Changing a minibinder against a CheX-like domain protein

The target was a chemotaxis phosphatase CheX-like domain-containing protein from unclassified Desulfobacteraceae.

Its sequence, which may be one domain of the protein, was: MNDQVKKILSDVAVKTLEDLAFIFSFPEEEGDDIPVDSSVAVSVSFSGPFSGTLVIRISNQVLPELTANMLGVEEEETTIDQKNDALKETINVICGNLLPAIAGKEALFNINTPCIISDGESEIEEDGAKTDYVARLSIDDDQCDLFLFIDGKIPSSITQEVREND

The starting design, an 86-residue minibinder, was: MRLFRLDPDSPLERELFPEAYELFKEEFAKLFGGFGEEAIDRALSYMLREQEFESVEEFLEPVRRILEAARKAIEKKEAYERRRRR

The predicted pose of the binder on its target:
């Protein structure tokens, strides 16, 4: 069951990066964490049939391309605010697709406003030891990681329905 | 249609925003067969709602960049798939 949620997380993230920013990525089974000082992270929390937090951390080498492709501007012209907004939009779309894929299209979730994770604050360092699900995506020579934290656990009736509907 | 025939330096009137949106969406679908269509649809809606353009060229410049990014991504994906089949 944990493997199915991890697969859903990876598949949704790969598709979202392609759909939003035309970024072609590959899931990796293993990988090192992206250094905090060379990446940007955003978190979004949600509540409903189950609750939790989704975090995305993306390399500073990829974020300008993501932003430029979403806005139709040059990478060199992207500002910090534009990059932060693009990543917030990206995680928002991932979260909005992820939760129905896990819980079914009829499940109702409240998804809160995404927040930038400040430098010096790294839930990612603790996430490696306490994260429920991790998707690591290779993008050429760079990386984008997704971390999903569940408060408690996902109800067994939901996870069985997801498997049958897939 | 009307937007497509305008002088690139002409002002882009607000009354043309819905037509510009539909024209680009239609042209994108013809070129890419639905690849990234929802994301492009969202990006275009955001650009047309949140930005003002002083000319048709100012609107078309980011559109061309988005189309080029999509084309490059499709080529990269197709190249990857050919290597896997061999």
């Amino acid at each position: 069951m944990n493997d199915q949620v991890k697969k859903i997380l990876s598949d949704v993230a790969v598709k979202t990066l392609e759909d939003l920013a035309f970024i072609f990525s590959f899931p990796e089974e293993e990988g090192d964490d992206i250094p905090v000082d060379s990446s940007v992270a955003v978190s979004v929390s949600f509540s409903g049939p189950f609750s939790g937090t989704l975090v995305i951390r993306i390399s500073n080498q990829v974020l300008p391309e993501l932003t430029a492709n979403m806005l139709g501007v040059e990478e060199e012209e992207t500002t910090i605010d534009q990059k932060n907004d693009a990543l917030k939009e990206t995680i928002n779309v991932i979260c909005g697709n992820l939760l129905p894929a896990i819980a079914g299209k009829e499940a109702l979730f409240n998804i809160n406003t995404p927040c930038i994770i400040s430098d010096g604050e790294s839930e990612i360092e603790e996430d490696g030891a306490k994260t429920d699900y991790v998707a690591r995506l290779s993008i050429d020579d760079d990386q984008c990681d997704l971390f999903l934290f569940i408060d408690g656990k996902i109800p067994s009736s939901i996870t069985q329905e997801v498997r049958e509907n897939d | 249609m009307r937007l497509f025939r305008l002088d690139p330096d002409s002002p882009l009137e607000r009354e043309l925003f819905p037509e510009a949106y539909e024209l680009f969406k239609e042209e994108f679908a013809k070129l890419f067969g639905g690849f990234g269509e929802e994301a492009i649809d969202r990006a275009l809606s955001y650009m047309l709602r949140e930005q003002e353009f002083e000319s048709v060229e100012e609107f078309l410049e980011p559109v061309r960049r988005i189309l080029e990014a999509a084309r490059k991504a499709i080529e990269k994906k197709e190249a990857y798939e050919r290597r896997r089949r061999r």

The site on the target combined hydrophobic and acidic surface. One loop carried F22, I23, F24 and F26, while the helical residues N69, M70 and L71 led into another loop at G72, V73 and E74. Further acidic side chains included E18, D19, D85, E89 and D140. The starting binder met this surface mainly through helix 3, with help from helix 2 and the loop before it.

All structures and outcomes described here were computed by a predictive model, and none was measured. At each step a script applied one or more changes to the incumbent, the best design so far, and the variant was compared with it.

Step 1 was A69E + Y80F, both in helix 3. Binder A69 had rested against target F22 and N69, and binder Y80 against target F26. The model rated the variant less likely to bind and could not place it reliably. A charged glutamate beside an aromatic ring may have been costly, but its effect could not be separated from losing the tyrosine hydroxyl.

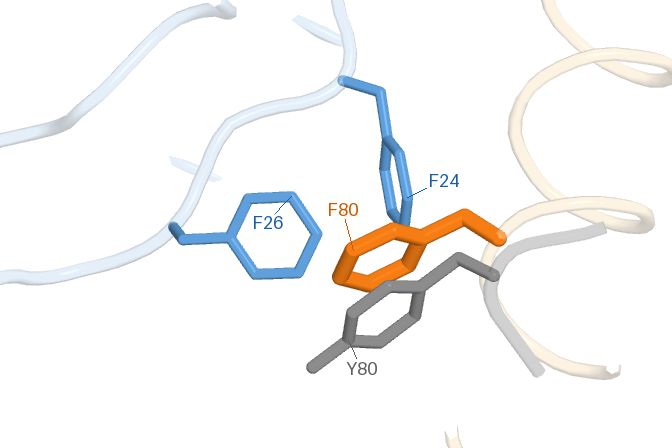
Y80F is overlaid on the earlier pose near target F24 and F26, with the old side chain gray, the new one orange and target residues blue. Here and below, any dashes link polar atoms that lie close in one sampled model; the description keeps to bonds found in a majority of the models.

Step 2 combined I40F + A69F + K77L. In helix 2, I40 had touched target F22; in helix 3, A69 had met target F22 and N69, and K77 target F24. Binding was less likely, by the model, and no dependable pose emerged. The new rings could have crowded target F22.

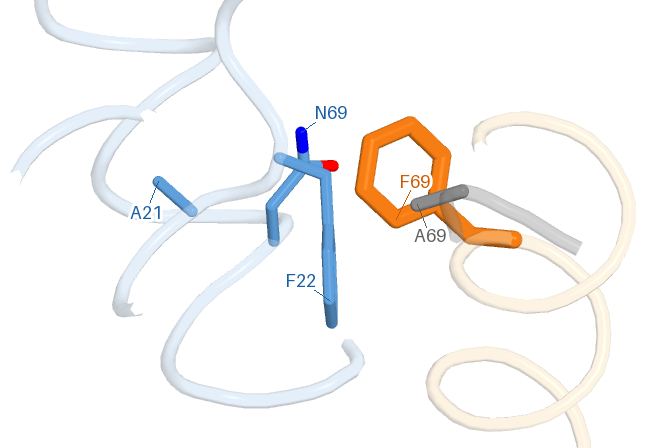
A69F is overlaid on the earlier pose beside target A21, F22 and N69.

In step 3, R65H + K76Y + K77L replaced basic residues along helix 3. R65 had lain along target G72, V73 and E74, forming a salt bridge with the last; K76 had paired with target D140, and K77 had touched target F24. The model judged this design less likely to bind and left its placement uncertain. Giving up positive charges that complemented the target's acids was a plausible cause.

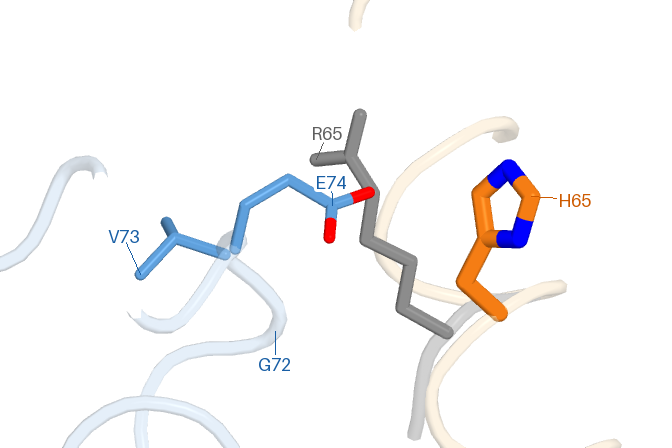
R65H is superimposed on the earlier pose with target G72, V73 and E74.

Step 4 made R42K + M47Y + A70W. On helix 2, R42 and M47 had only grazed target V93 and L71, respectively, while A70 on helix 3 had sat against target F22. The variant came out less likely to bind in the prediction, with no trustworthy arrangement. Tryptophan may have needed far more room than the alanine left.

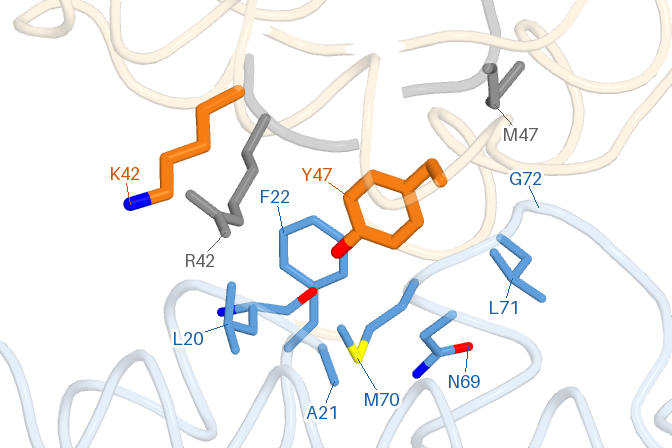
M47Y and R42K are overlaid on the earlier pose, with target residues including L20, F22, M70 and L71.

Step 5 was F35R + P62L. The binder's loop residue F35 had contacted target F22, and P62 in helix 3 had contacted target G72. By the model, the pair made binding less likely. There was no reliable pose to interpret, although trading an aromatic contact for a charge might have contributed.

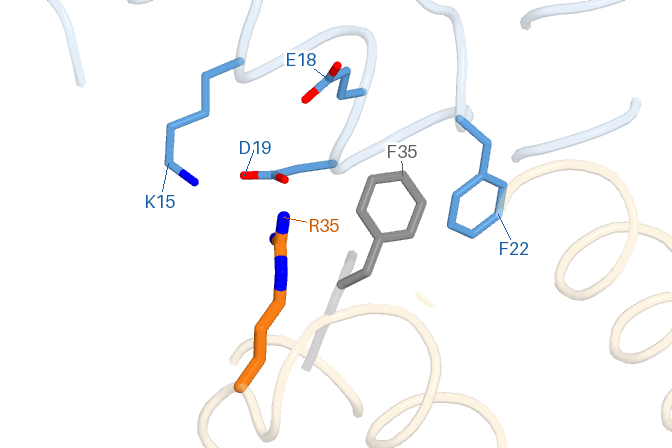
F35R is laid onto the earlier pose near target K15, E18, D19 and F22.

Step 6 introduced R65A + K76R + K77E, where the old residues had formed salt bridges to target E74 and D140 and a contact with target F24, in that order. The model found the variant less likely to bind and could not settle its position. Arginine kept the charge at binder position 76, but the helix as a whole became more negative, which probably suited this acidic site poorly.

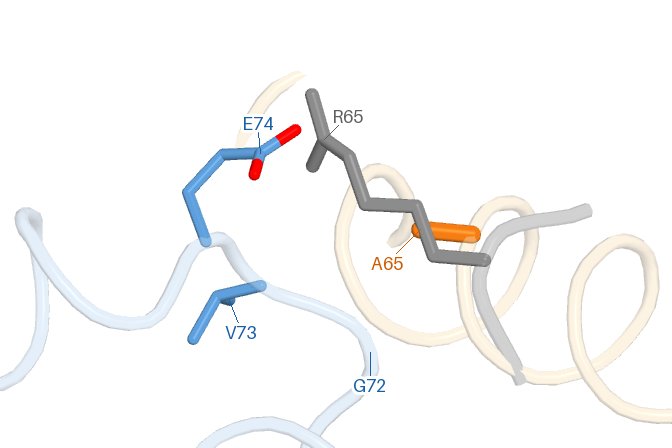
R65A is overlaid on the earlier pose beside target G72, V73 and E74.

In step 7, I40S + K76P replaced an isoleucine touching target F22 and the lysine paired with target D140. Binding was predicted to be less likely, and the docking was uncertain. Proline can disrupt a helix and serine offers little hydrophobic surface, so either could have hurt. The starting design remained the incumbent.

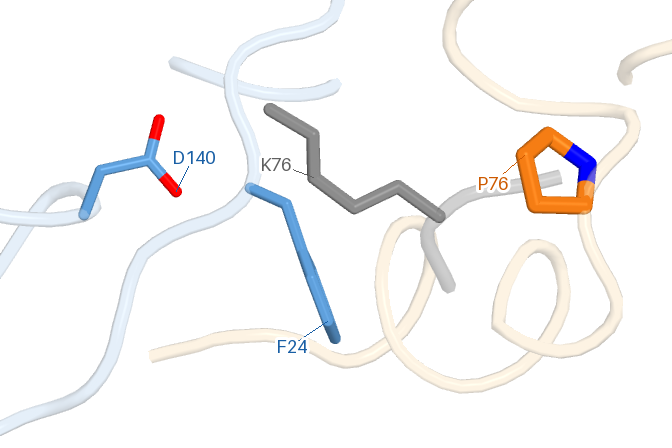
K76P is superimposed on the earlier pose with target F24 and D140.

Step 8 was A43N alone, at a helix 2 alanine that had just brushed target M70. The model rated it more likely to bind, and it became the incumbent. The asparagine only lightly touched target D19 and L20, but elsewhere binder F28 gained contact with target F22 and binder Y46 a hydrogen bond to target D85. Binder A39 lost target D19, and binder I40 lost target F22. The benefit seemed to come from a resettling of the interface more than from the asparagine's own contacts.

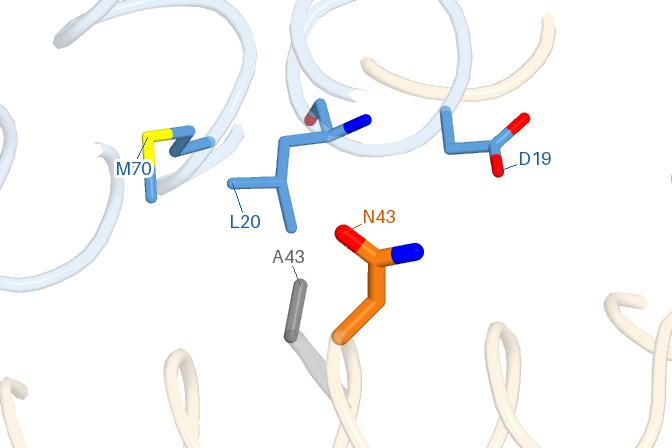
A43N is shown with target D19, L20 and M70.

Step 9 tested K77F. In the incumbent, this lysine had touched target F24 and formed a salt bridge with target E18. The variant was about as likely to bind, by the model, and was not kept. Phenylalanine lay against target F24 and F26, suggesting that aromatic contact roughly repaid the lost charge pair.

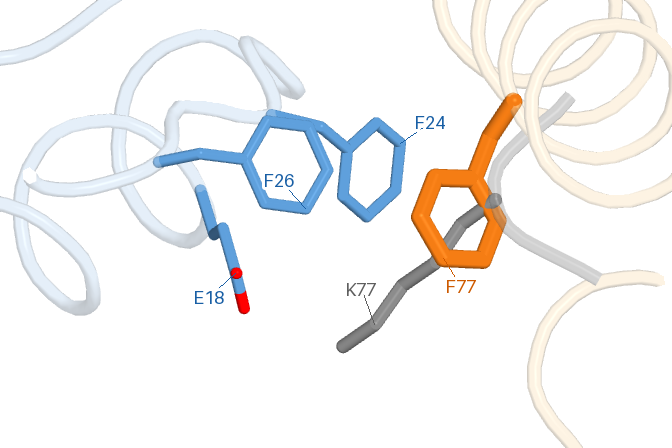
K77F is shown beside target E18, F24 and F26.

Step 10 paired N43M + Q51L. N43 had skimmed target D19 and L20, while Q51, in a binder loop, had touched target L71 and hydrogen-bonded to its backbone. The model considered the result less likely to bind. Methionine reached target L20 and F22, and leucine met target V73. Binder Y46 switched its hydrogen bond from target D85 to the backbone of target Q82, and binder R65 lost its salt bridge to target E74. The added hydrophobic contact apparently did not offset the disturbed polar interactions.

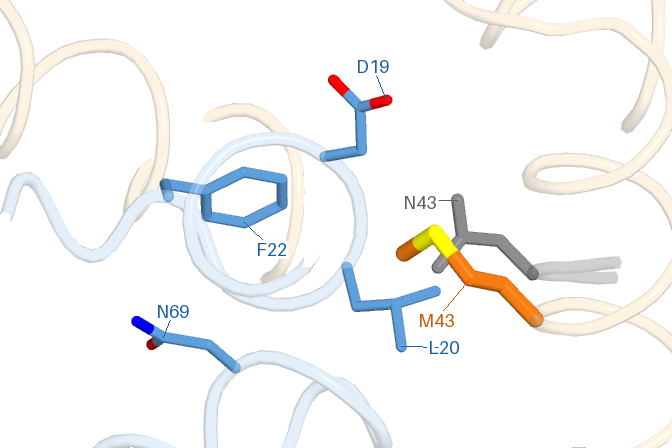
N43M appears among target D19, L20, F22 and N69.

Step 11 was F32E + Y46L + K76T. F32 in helix 1 had touched target F22, and K76 had paired with target D140. Y46 in helix 2 had lain against target M70, L71 and E89, with hydrogen bonds to target D85 and the backbone of target A86. This variant was less likely to bind, according to the model. Glutamate and threonine made no lasting contact, while leucine touched target M70, L71 and A86 without the hydrogen bonds. Any of these losses could have outweighed the contacts gained by binder F35 and E50.

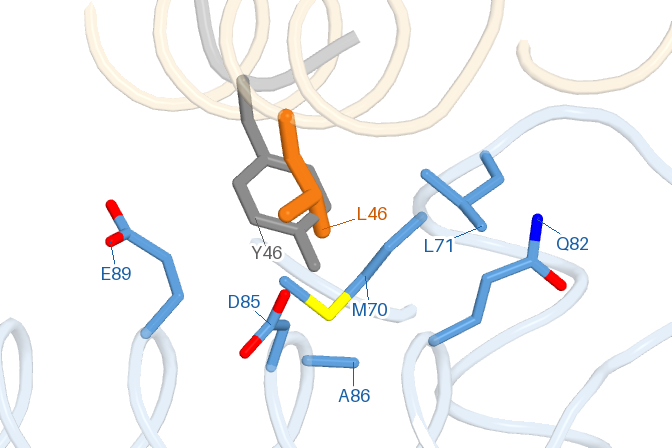
Y46L is shown with target M70, L71, Q82, D85, A86 and E89.

In step 12, K76H + Y80L changed the partner of target D140 and a tyrosine resting on target F24 and F26. The modelled likelihood of binding fell. Histidine made a hydrogen bond to target D140 in place of the salt bridge, and leucine found no steady partner. The links from binder Y46 to target D85 and binder K77 to target E18 also disappeared, so loosening this end of helix 3 may have had wider effects.

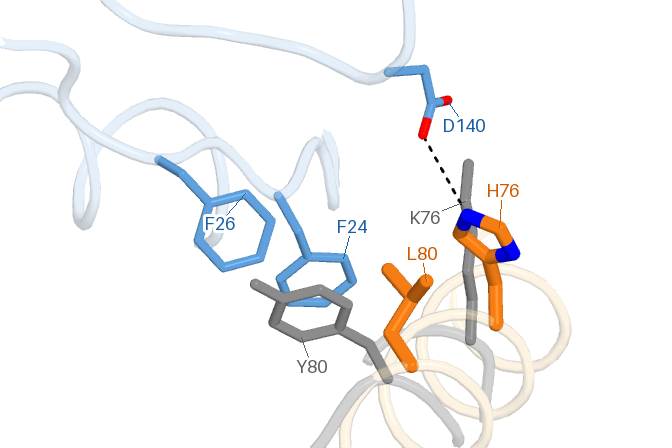
Y80L and K76H are shown near target F24, F26 and D140.

Step 13 made P62A + A73F + K77L along helix 3. P62 had touched target G72 and A73 target F22, while K77 had contacted target F24 and paired with target E18. The model judged the design more likely to bind, and all three changes were carried forward. Alanine and leucine kept the contacts with target G72 and F24, the new ring spread across target E18, F22, I23 and F24, and binder A69 picked up target N69. Fuller coverage of the hydrophobic loop was a reasonable explanation, though A73F was never tested alone.

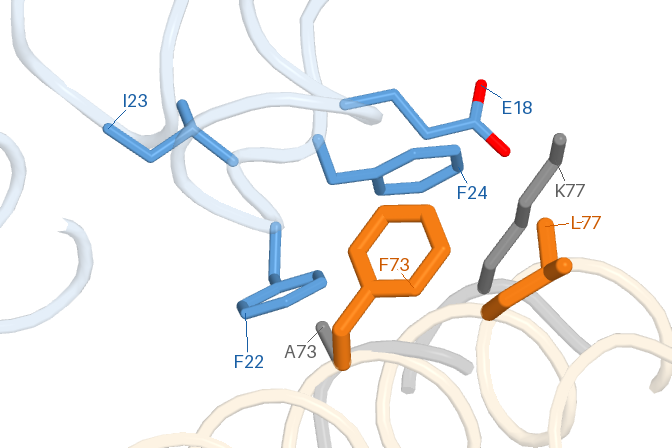
A73F and K77L appear with target E18, F22, I23 and F24.

Step 14 combined R42Y + Q51M + I66Q. R42 had touched target L20, Q51 had touched and hydrogen-bonded to target L71, and I66 in helix 3 had nestled among target F22, L71 and G72. By the model, binding was about equally likely, so the incumbent stayed. Tyrosine touched target L20 and hydrogen-bonded to target E89, methionine met target L71 and V73, and glutamine bonded to the backbone of target N69 and M70. Binder F32, Y46 and L77 lost interactions, however, and the gains and losses may have cancelled.

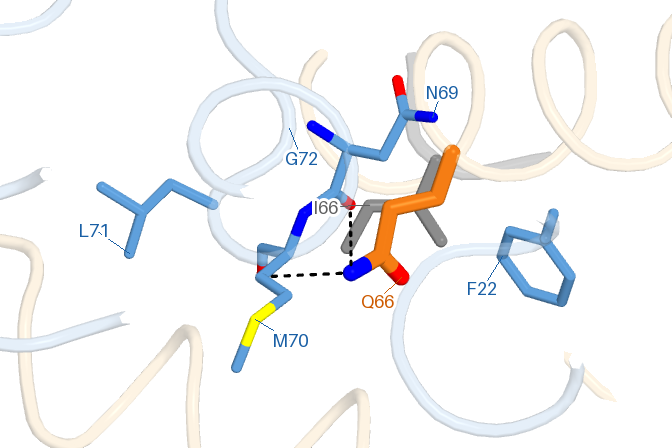
I66Q is shown among target F22, N69, M70, L71 and G72.

Step 15 was F28M + A70G, at positions in helices 1 and 3 that had both pressed against target F22. The variant was more likely to bind in the model's estimate and became the incumbent. Methionine kept that contact, while glycine scarcely reached the ring. A flexible side chain and a smaller neighbour may have accommodated target F22 better, but the contacts gave no clear explanation.

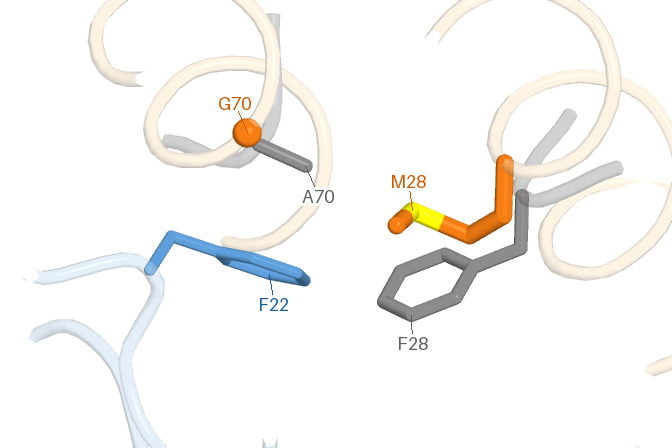
F28M and A70G are shown with target F22.

Step 16 introduced Y46E + F73W + Y80F. Y46 had contacted target M70, L71 and E89 and hydrogen-bonded to target D85. F73 had covered target E18, F22, I23 and F24, and Y80 target F24 and F26. The model rated the variant far less likely to bind and gave it no credible placement. Glutamate may have been repelled by target D85 and E89, and tryptophan may have been too bulky, but their shares were unresolved.

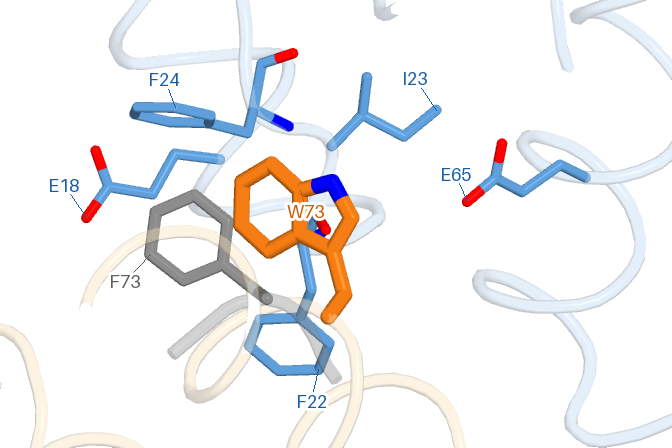
F73W is overlaid on the earlier pose near target E18, F22, I23, F24 and E65.

Step 17 was Y46G, changing only the tyrosine that had bridged target M70, L71, D85 and E89. Binding became far less likely, by the model. Glycine held no consistent contact, and binder R65 gained contact with target E74 while losing a hydrogen bond to the backbone of target G72. This isolated change suggested that the tyrosine anchored the interface, although glycine could also have destabilised helix 2.

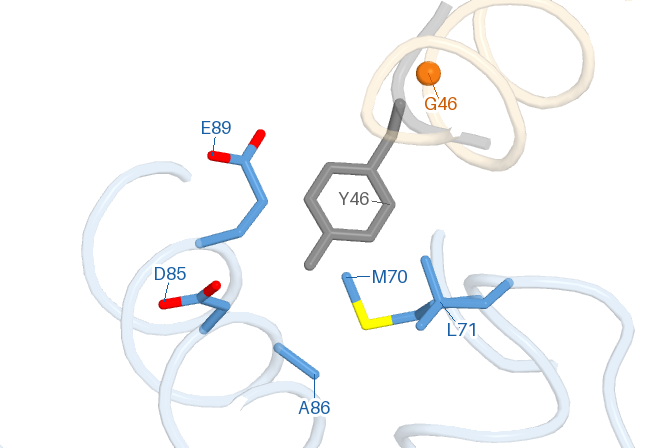
Y46G is shown with target M70, L71, D85, A86 and E89.

Step 18 made E13V + E78R, in a binder loop and helix 3, where neither glutamate had steadily touched the target. The model found this design more likely to bind, and both changes were kept. Neither new residue made a steady contact, so contacts did not explain the result. A less negative binder might have suited the acidic target.

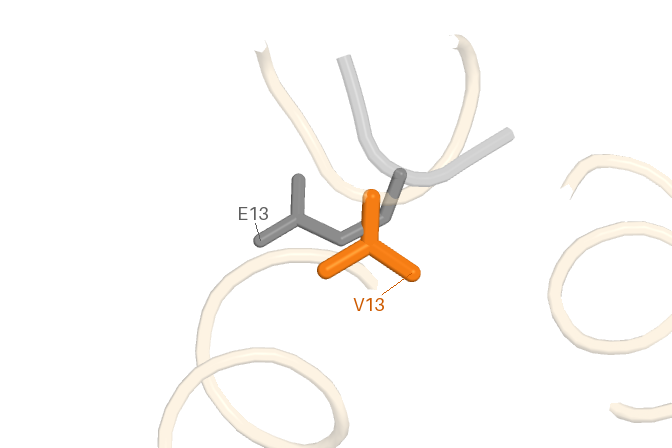
E13V is shown with no target residue close enough to draw.

The best design overall came from step 18 and carried E13V + F28M + A43N + P62A + A70G + A73F + K77L + E78R. By the model, it was far more likely to bind than the start, and its interface was predicted with confidence.

Its sequence was: MRLFRLDPDSPLVRELFPEAYELFKEEMAKLFGGFGEEAIDRNLSYMLREQEFESVEEFLEAVRRILEAGRKFIEKLRAYERRRRR

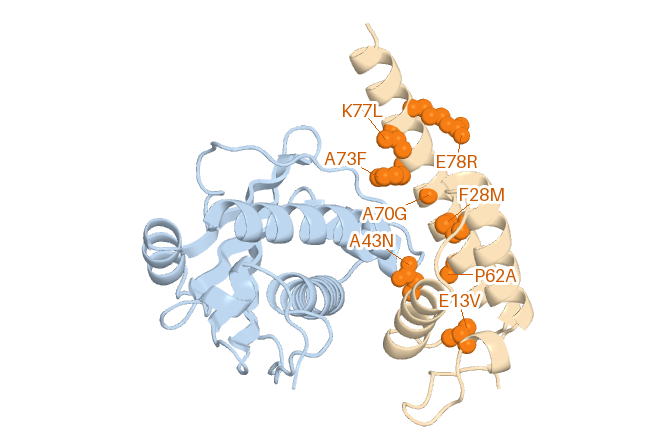
The whole final complex is shown with the target pale blue, the binder pale orange and the side chains that differ from the start as orange spheres.

The predictions favored a binder that surrounded the target's aromatic loop with hydrophobic side chains. Binder M28, F32, I66, A69 and F73 gathered around target F22, while binder F73, L77 and Y80 covered target F24, with the tyrosine also reaching target F26. Small residues at binder positions 69 and 70 appeared preferable to bulky ones, whereas position 77 tolerated several kinds of side chain.

On helix 2, the evidence from single changes favored asparagine over alanine at position 43 and, strongly, keeping tyrosine at 46, whose ring met target M70 and L71 while its hydroxyl reached target D85. Around these, the preferred design used Q51 to bond to the backbone of target L71, and R49, R65 and K76 to pair with target E89, E74 and D140, respectively.

The predictions disfavored removing binder Y46. They also disfavored variants that replaced binder R65, K76 or Y80, or put glutamate at the interface, although those lessons rested on combined changes. Overall they favored a snug hydrophobic centre, a tyrosine spanning nonpolar and acidic surface, and positive charges facing the target's acids.